# Side-chain substitutions in a minibinder against a bacterial pyrophosphokinase

The target is 2-amino-4-hydroxy-6-hydroxymethyldihydropteridine pyrophosphokinase from Deferribacterales: MNSVRRIILALGSNIGDRERNFADALKALSSLIIIDKVSSVYSTASLLRDGQADYYNICCSGCTGLSTDKLLTFIKKTEKELGREQSARWQSRLIDIDIIDFGGEIHESEGLAVPHKETANRSFVLYPLRDVDADYVHPVSGMSIDRLIAGLKDDLDIKKIGDLSWR

The starting binder is a helical miniprotein of 65 residues: DEEEEAIIFFNLMKEAMDLAYEIESKLKLKPSEMLDKIIKMQGENGIEKLEKLIKKLEKKLEKLR

Folding the sequences together gives this model.
């Protein structure tokens, strides 16, 4: 267990009861992560064009004593356990969990990029991110969350659809 | 021993935050502000400071019940 760091995670789901998938994931993550904020749930229209259900996205903020490598391992274990619980019918993951921020640090290694590569460019990351950290500053560009949102070029027709009950 | 203390501190953080959420509507400090305060307690005497905070939160919760 290392010293405790502030973290932000992004969660995405497009299969099954997506809000329940988020609630189950947050409960599982809370065994080694203290979660203090959860964003509203956001939906993107690009999911309709792919022949899949709408993608739902959230962010959560909190803290952990895990290193980045151990946090990634824990996240991947959590993704697998949730998929296994929903049965073999769901061959793809029910939920994707990404590390958006780890103490404002920059981490790049095999299989790990923090901040996640899509953070600065995607509405489905930036809108829920602002909900949990209105003062977020991207550690590479130095851009504020509001500047990142103002520069968005994606056309995903993102919509806020409600708040999540997960405790 | 240092690793063991870090585990103890983290578990006490979870206990303090559970208490804070239970009385959130009646506590002046919001849970995120409480978490930031607790993170700053890490280090020498951090466990003692956090145990004192938990006792204060427990007393507040007892008065609200």
């Amino acid at each position: 267990m290392n010293s405790v760091r502030r973290i932000i995670l992004a969660l995405g789901s497009n299969i099954g009861d997506r809000e329940r998938n988020f609630a189950d994931a947050l409960k599982a993550l809370s065994s080694l992560i203290i979660i203090d904020k959860v964003s509203s749930v956001y939906s993107t229209a690009s999911l309709l064009r792919d022949g899949q259900a709408d993608y739902y996205n959230i962010c959560c903020s909190g803290c952990t004593g895990l290193s980045t490598d151990k946090l990634l391992t824990f996240i991947k274990k959590t993704e697998k356990e949730l998929g296994r619980e929903q049965s073999a019918r769901w061959q793809s993951r029910l939920i994707d969990i990404d590390i958006i921020d780890f103490g404002g640090e920059i981490h790049e290694s095999e299989g790990l990029a923090v901040p996640h590569k899509e953070t600065a460019n995607r509405s489905f990351v930036l809108y829920p991110l602002r909900d949990v950290d209105a003062d977020y500053v991207h550690p590479v560009s130095g851009m504020s969350i509001d500047r990142l949102i103002a520069g968005l070029k994606d056309d995903l027709d993102i919509k806020k659809i409600g708040d999540l009950s997960w405790r | 021993d240092e690793e063991e203390e870090a585990i103890i501190f983290f578990n006490l953080m979870k206990e303090a935050m559970d208490l804070a959420y239970e009385i959130e509507s009646k506590l002046k400090l919001k849970p995120s502000e409480m978490l930031d305060k607790i993170i700053k307690m890490q280090g020498e005497n951090g466990i003692e400071k956090l145990e004192k905070l938990i006792k204060k939160l427990e007393k507040k919760l007892e008065k609200l019940r």

The site comprises the target's N-terminal residues through R6, the stretch from S30 to K37 where a helix gives way to a strand, the neighbouring G62 to G65, and the C-terminal R167. The binder presents its first two helices and the loop after the second. All structures and binding effects here are computed predictions, not measurements.

Each mutant is built on, and compared with, the best design so far, the incumbent. Substitutions are always in the binder.

## 1. I7V

Shortening I7 to valine is predicted to leave binding about the same. This first-helix isoleucine only grazes target M1, and valine settles against that same residue. The position appears peripheral, and the starting design remains the incumbent.

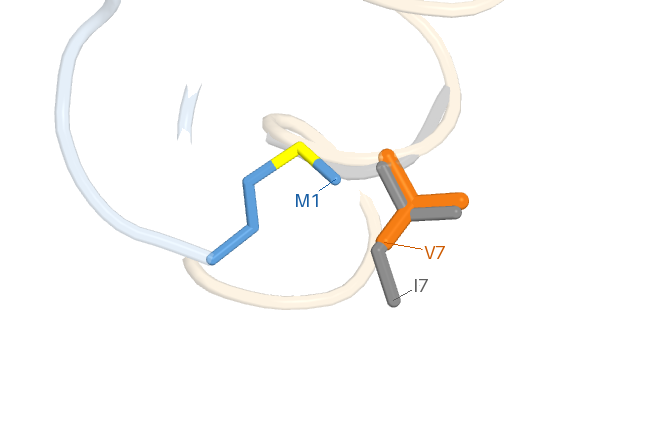
I7V beside target M1, with the old side chain in gray, the new one in orange and target residues in blue. In every panel, a dashed line is a polar contact in that particular model; some don't hold up in repeat predictions, and the text doesn't count them.

## 2. E3R, F10Y, L35R

Together, E3R, F10Y and L35R are predicted to diminish binding sharply. No reliable pose emerges, so only the old contacts can guide us. E3 hardly reaches the target, but F10 lies against target M1, L32, I33, I34 and T64, and L35 against target R6, I34, D36, G62 and C63. Making both well-packed positions more polar could be costly, though the three effects cannot be separated. The mutant is dropped.

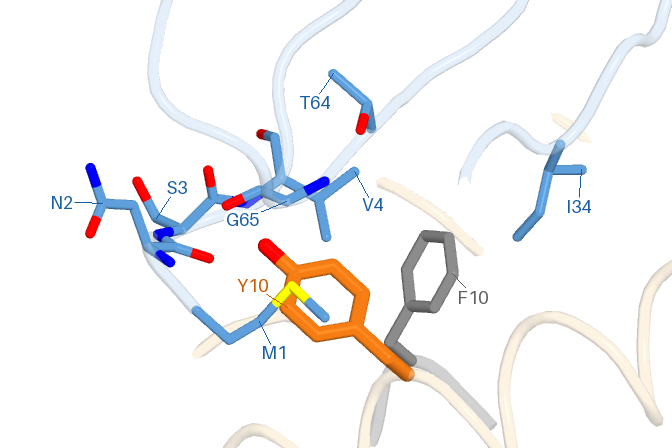
F10Y laid onto the earlier design's pose, with target M1, V4, I34 and T64 among the residues drawn.

## 3. I7L

With I7L, predicted binding is essentially unchanged. Leucine, like valine, turns a glancing contact with target M1 into closer packing without benefit. Position 7 seems indifferent among these aliphatic side chains, and isoleucine stays.

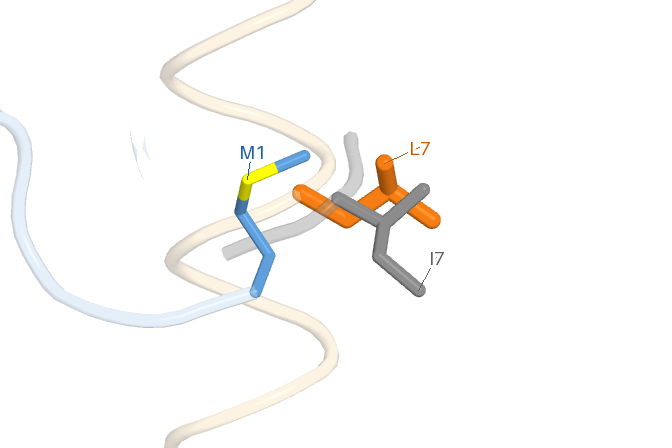
I7L next to target M1.

## 4. I39V

I39V is predicted to diminish binding. On the second helix, I39 rests against target R6, whose long side chain offers a nonpolar surface below its charged tip. Valine loses that contact and only brushes target V4, and a new contact between binder Q42 and target S3 does not compensate. The position probably needs more reach, so I39 is retained.

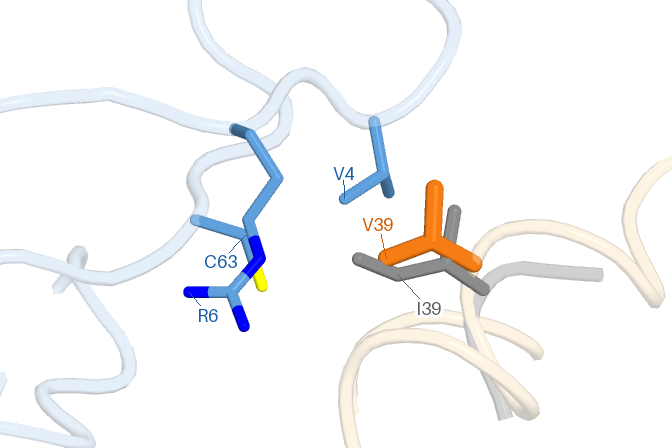
I39V with target V4, R6 and C63.

## 5. F10Y

On its own, F10Y is predicted to diminish binding. Tyrosine keeps the contacts with target M1, I34 and T64, adds V4, and hydrogen-bonds to the target backbone at L32 and I34, but no longer packs against L32 and I33. The new bonds may not repay the cost of desolvating a hydroxyl and resettling the ring. F10 stays. Since this mutant still docks, the larger loss in mutant 2 probably involves E3R or L35R as well.

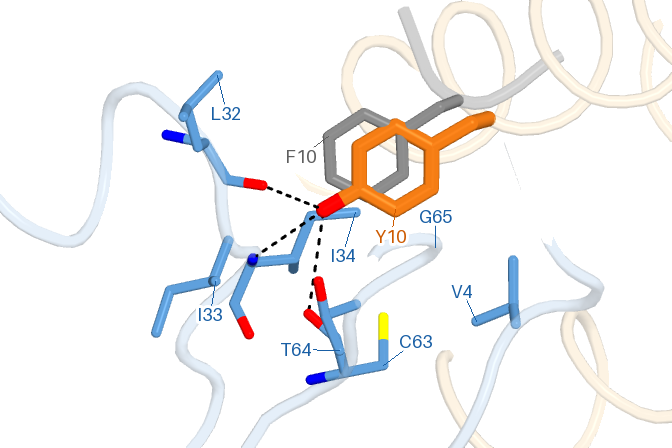
F10Y among target V4, L32, I33, I34 and T64.

## 6. Y21F

Y21F is predicted to boost binding. Y21, late in the first helix, hydrogen-bonds to target R167 and to the target backbone at I35 and D36. Phenylalanine gives up all those bonds, keeps the packing against R167 and now also lies against target D36. A plausible reading is that the hydroxyl gains little over its bonds to water, while the plain ring sits more comfortably. This mutant becomes the incumbent.

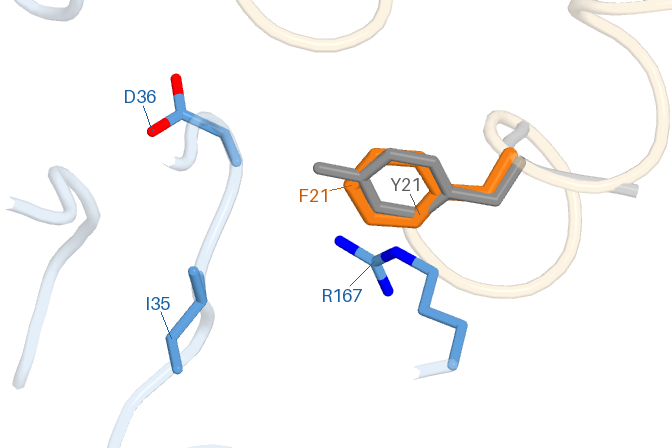
Y21F with target I35, D36 and R167.

## 7. A6L, K28D, L35M

The combination of A6L, K28D and L35M is predicted to boost binding. Where A6 scarcely meets target M1, leucine lies along target N2 and S3. M35 touches the same target residues as leucine did, and its flexible, unbranched chain may follow that surface better. Loop position 28 makes no lasting contact either way.

Binder F9 and F10 also gain contact with target V4, and F10 with target C63, suggesting a snugger fit overall. No single substitution can take the credit, and all three enter the incumbent.

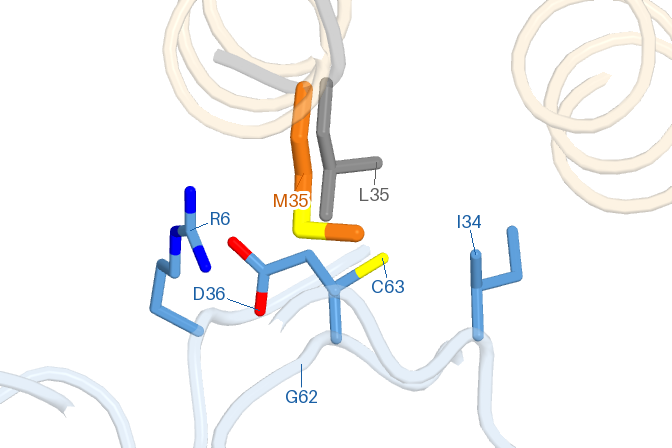
L35M against target R6, I34, D36, G62 and C63.

## 8. E2K, I39L, E62K

Introducing E2K, I39L and E62K is predicted to make little difference to binding. Neither charge reversal involves a steady target contact. L39 keeps the packing on target R6 that valine lost and adds target V4, while binder L6 gains V4 and F9 loses it. Leucine appears long enough for position 39, but the incumbent stands.

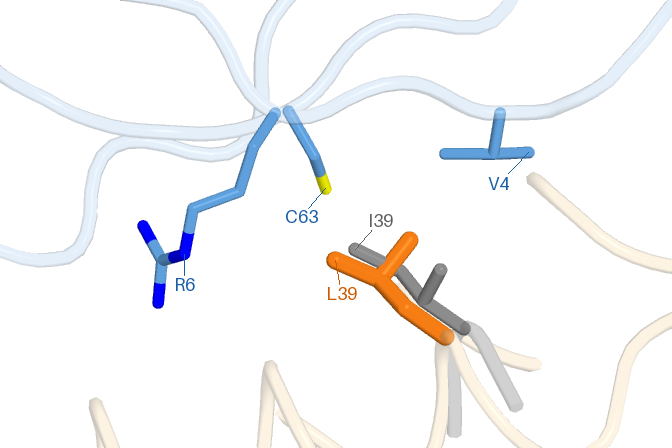
I39L with target V4, R6 and C63.

## 9. F10I

Replacing F10 with isoleucine is predicted to diminish binding. The incumbent's ring spans target V4, L32, I33, I34, C63 and T64, whereas isoleucine reaches only V4. Taken with F10Y, this suggests that the pocket wants both the size of an aromatic ring and a nonpolar tip. F10 is kept.

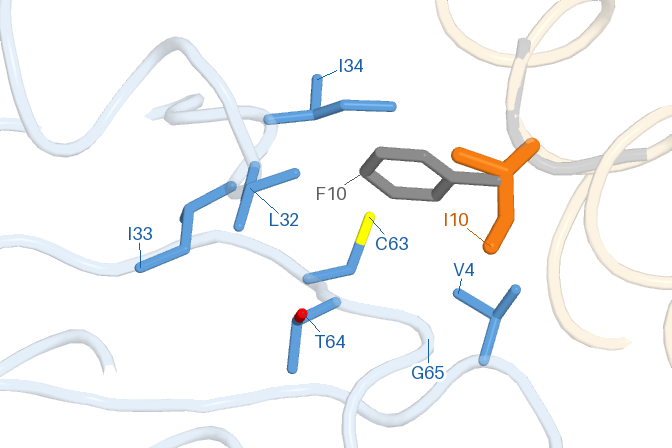
F10I facing target V4, L32, I33, I34, C63 and T64.

## 10. K26L, L27A, I54V, R65Q

K26L, L27A, I54V and R65Q are jointly predicted to boost binding. Positions 26 and 27 lie where the first helix ends, 54 is in the third helix, and 65 is the C-terminus. None holds a steady target contact before or after, so the contacts do not explain the gain. An effect on the binder's own fold or charge is conceivable. All four are carried forward.

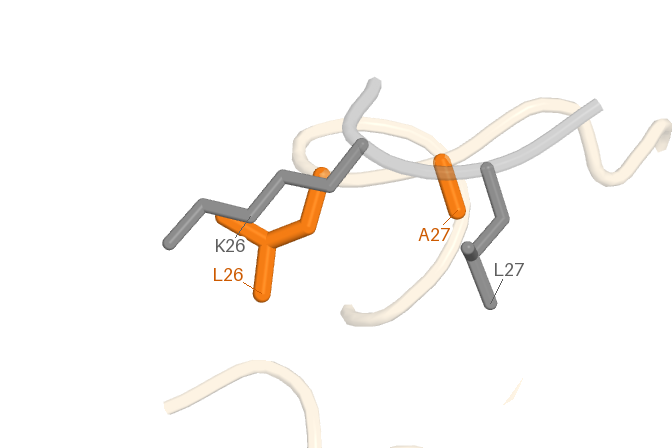
K26L and L27A, with no target residue close enough to be drawn.

## 11. L6N, F21W, M35I

The mutant carrying L6N, F21W and M35I is predicted to diminish binding relative to the new incumbent. N6 hydrogen-bonds to the backbone of target M1 and keeps N2, but leaves S3 and G65. W21 extends its packing to target I34 and I35, while I35 of the binder loses target I34 and G62.

Elsewhere, binder F10 loses target I33 and C63, and I39 loses target R6. Several new contacts with target M1 seem a poor exchange for this looser centre. The set is discarded.

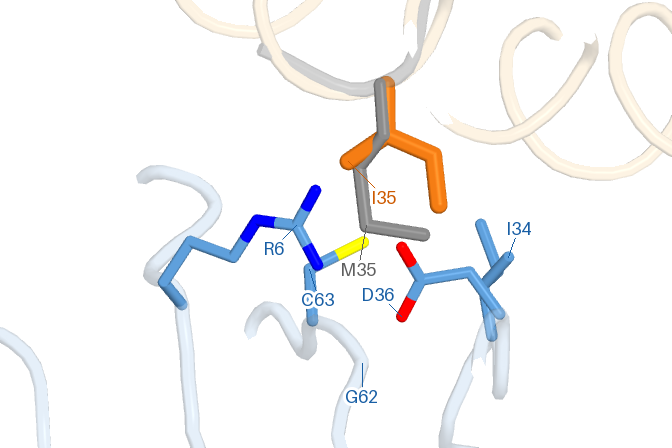
M35I with target R6, I34, D36, G62 and C63.

## 12. E2K, F10P, S32T

A large drop in binding is predicted for E2K, F10P and S32T together. K2 gives up only a faint contact with target N2, and T32 preserves the serine's hydrogen bonds to target R6 and D36. P10, however, touches only target V4. Binder M13 also loses target I34, and K14 its bond to target S31. Proline is the likeliest cause, since it both vacates the pocket and removes a backbone hydrogen-bond donor within a helix, but it is not tested alone. The incumbent holds.

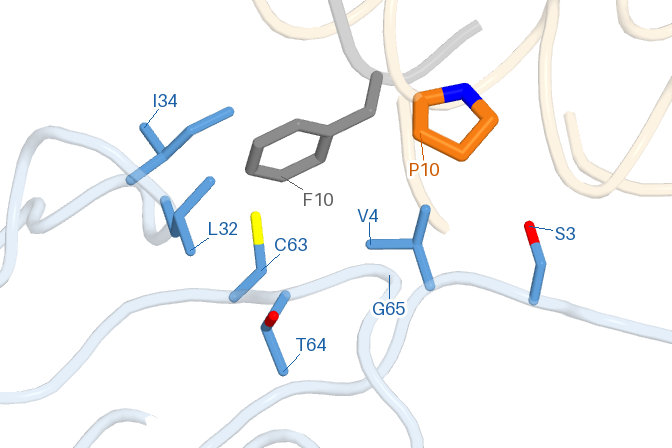
F10P with target V4, L32, I34, C63 and T64.

## 13. L6Y, F10S, M35Y

Combining L6Y, F10S and M35Y is predicted to diminish binding severely, and the complex has no dependable pose. Serine cannot fill the space F10 occupies, and a rigid tyrosine may be too bulky where M35 lies against the target's strands. The effect of Y6 near the target's N-terminus is unknown. None of the three is kept.

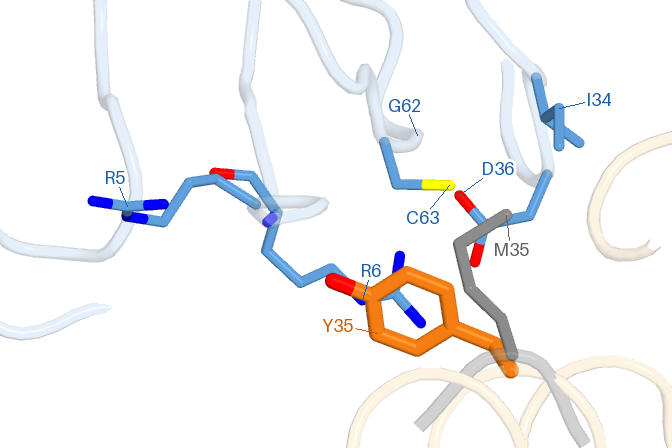
M35Y laid onto the earlier design's pose, near target R6, I34, D36, G62 and C63.

## 14. K14I

Predicted binding holds about level with K14I. The first-helix lysine hydrogen-bonds to the backbone of target S31 and packs against target I34, and isoleucine retains only the packing. Either that bond is worth little or the more hydrophobic side chain offsets its loss. K14 remains.

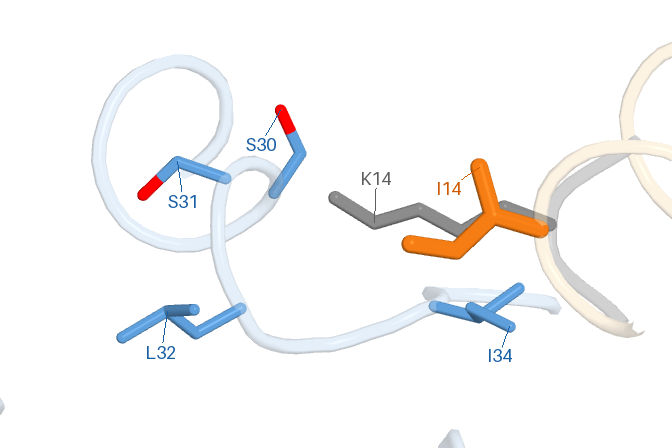
K14I beside target S30, S31, L32 and I34.

## 15. M17N, F21W, K30F, M35I

M17N, F21W, K30F and M35I are together predicted to diminish binding greatly. N17 still touches target I34, but now offers an amide to a hydrocarbon side chain. W21 keeps only target R167, and position 35 only target D36. Loop position 30 stays clear of the target, and binder I39 again loses target R6.

F21W and M35I also appear in mutant 11, so the steeper loss may reflect M17N, although the other differences prevent a firm assignment. The incumbent is unchanged.

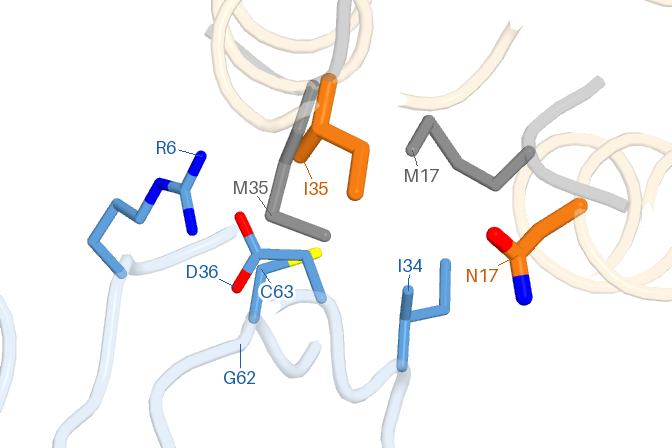
M35I and M17N with target R6, I34, D36, G62 and C63.

## 16. L6R, F21L, D36R

With L6R, F21L and D36R, binding is predicted to diminish. Binder D36 forms a salt bridge with target R6. Arginine puts a like charge there instead, though it finds a new partner in target D133. L21 loses target R167, and the binder's new R6 moves toward target M1, bonding to its backbone. Binder F10 meanwhile loses target L32 and I33. Repulsion and thinner packing could both contribute, and the mutant is set aside.

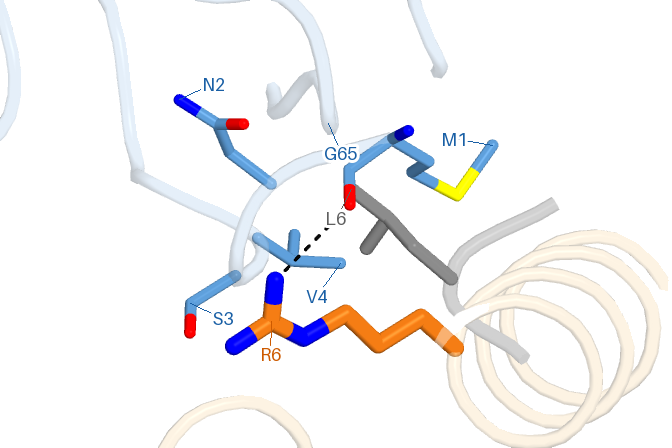
L6R along target M1, N2, S3, V4 and G65.

## 17. L6E, I39E, Q42F

L6E, I39E and Q42F are predicted to diminish binding drastically as a group, leaving no trustworthy pose. Two nonpolar packing residues become charged, and any attraction between E39 and target R6 is evidently not enough to rescue the complex. Phenylalanine also cannot supply the side-chain hydrogen bonding of Q42, which bonds to the backbone of target V4. The incumbent stays.

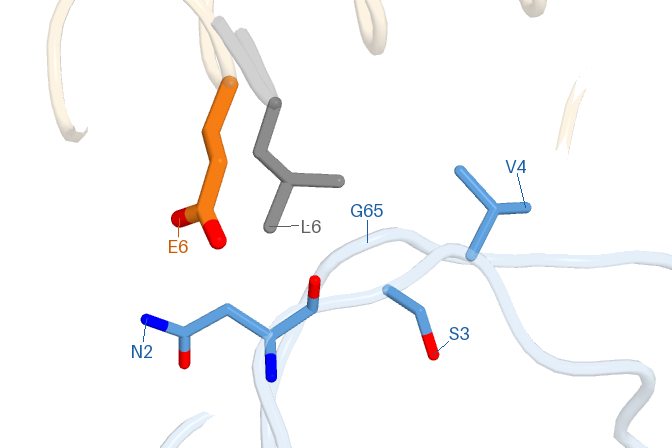
L6E laid onto the earlier design's pose, beside target N2, S3, V4 and G65.

## 18. F21Y, P31R, Q42N

The prediction for F21Y, P31R and Q42N is greatly diminished binding. Y21 reverses the favourable substitution of mutant 6 and touches only target R167. Where P31 has no steady contact, R31 brings a positive charge close to that same arginine. N42, one methylene shorter than glutamine, loses the bond to target V4 and only skims S3 and V4. Each is a plausible liability, and none is adopted.

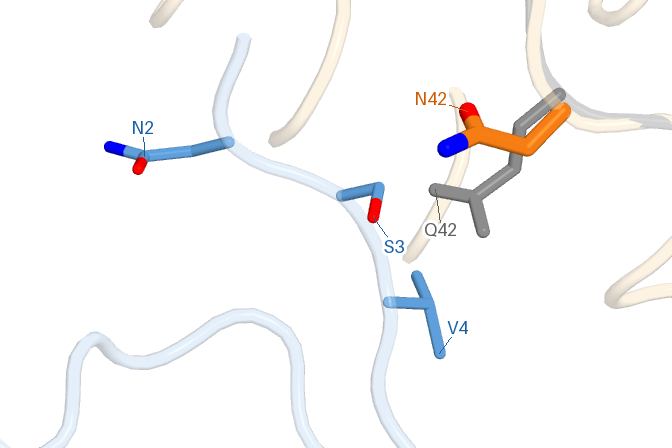
Q42N with target N2, S3 and V4.

## The best design

The best design overall is mutant 10, which carries A6L, Y21F, K26L, L27A, K28D, L35M, I54V and R65Q. It is predicted to bind far better than the starting design, with a confidently modelled interface.

Its sequence is: DEEEELIIFFNLMKEAMDLAFEIESLADLKPSEMMDKIIKMQGENGIEKLEKLVKKLEKKLEKLQ

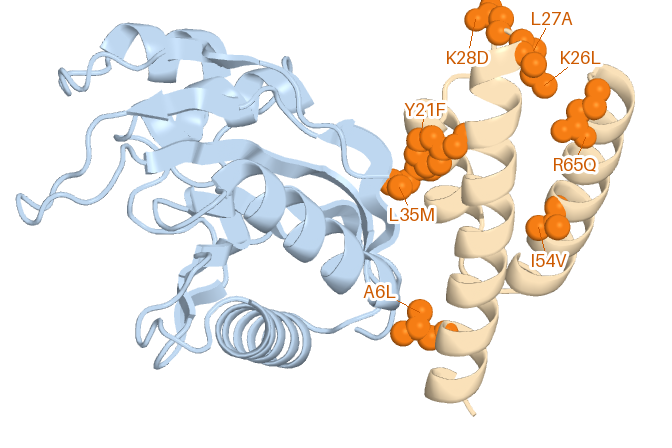
The whole final complex, with the target in pale blue, the binder in pale orange and side chains that differ from the start as orange spheres.

## What this target wants from a binder

The predictions favour a nonpolar centre built around the target's I34. Binder F10 has the clearest support: it fills the pocket bounded by target V4, L32 to I34, C63 and T64, and both tyrosine and isoleucine do worse. M13 and M17 add cover over I34. At position 21, phenylalanine is preferred to tyrosine against target D36 and R167, despite the hydrogen bonds forfeited.

Binder position 39 appears to need an aliphatic side chain long enough to reach target R6, such as isoleucine or leucine. Methionine at 35 and leucine at 6 are favoured too, though only as part of a combination. Around this packing, the best design keeps S32 bonded to target R6 and D36, its own D36 paired with target R6, and Q42 bonded to the backbone of target V4. Positions 7 and 14 tolerate the aliphatic replacements tried.

The predictions argue against shrinking positions 10 or 39. More tentatively, because the evidence comes from combined substitutions, they disfavour proline in the first helix, branched or bulky replacements for M35, polar residues at the packing positions, and positive charge beside target R6 or R167. Extra contacts with the target's M1 never bring a predicted gain.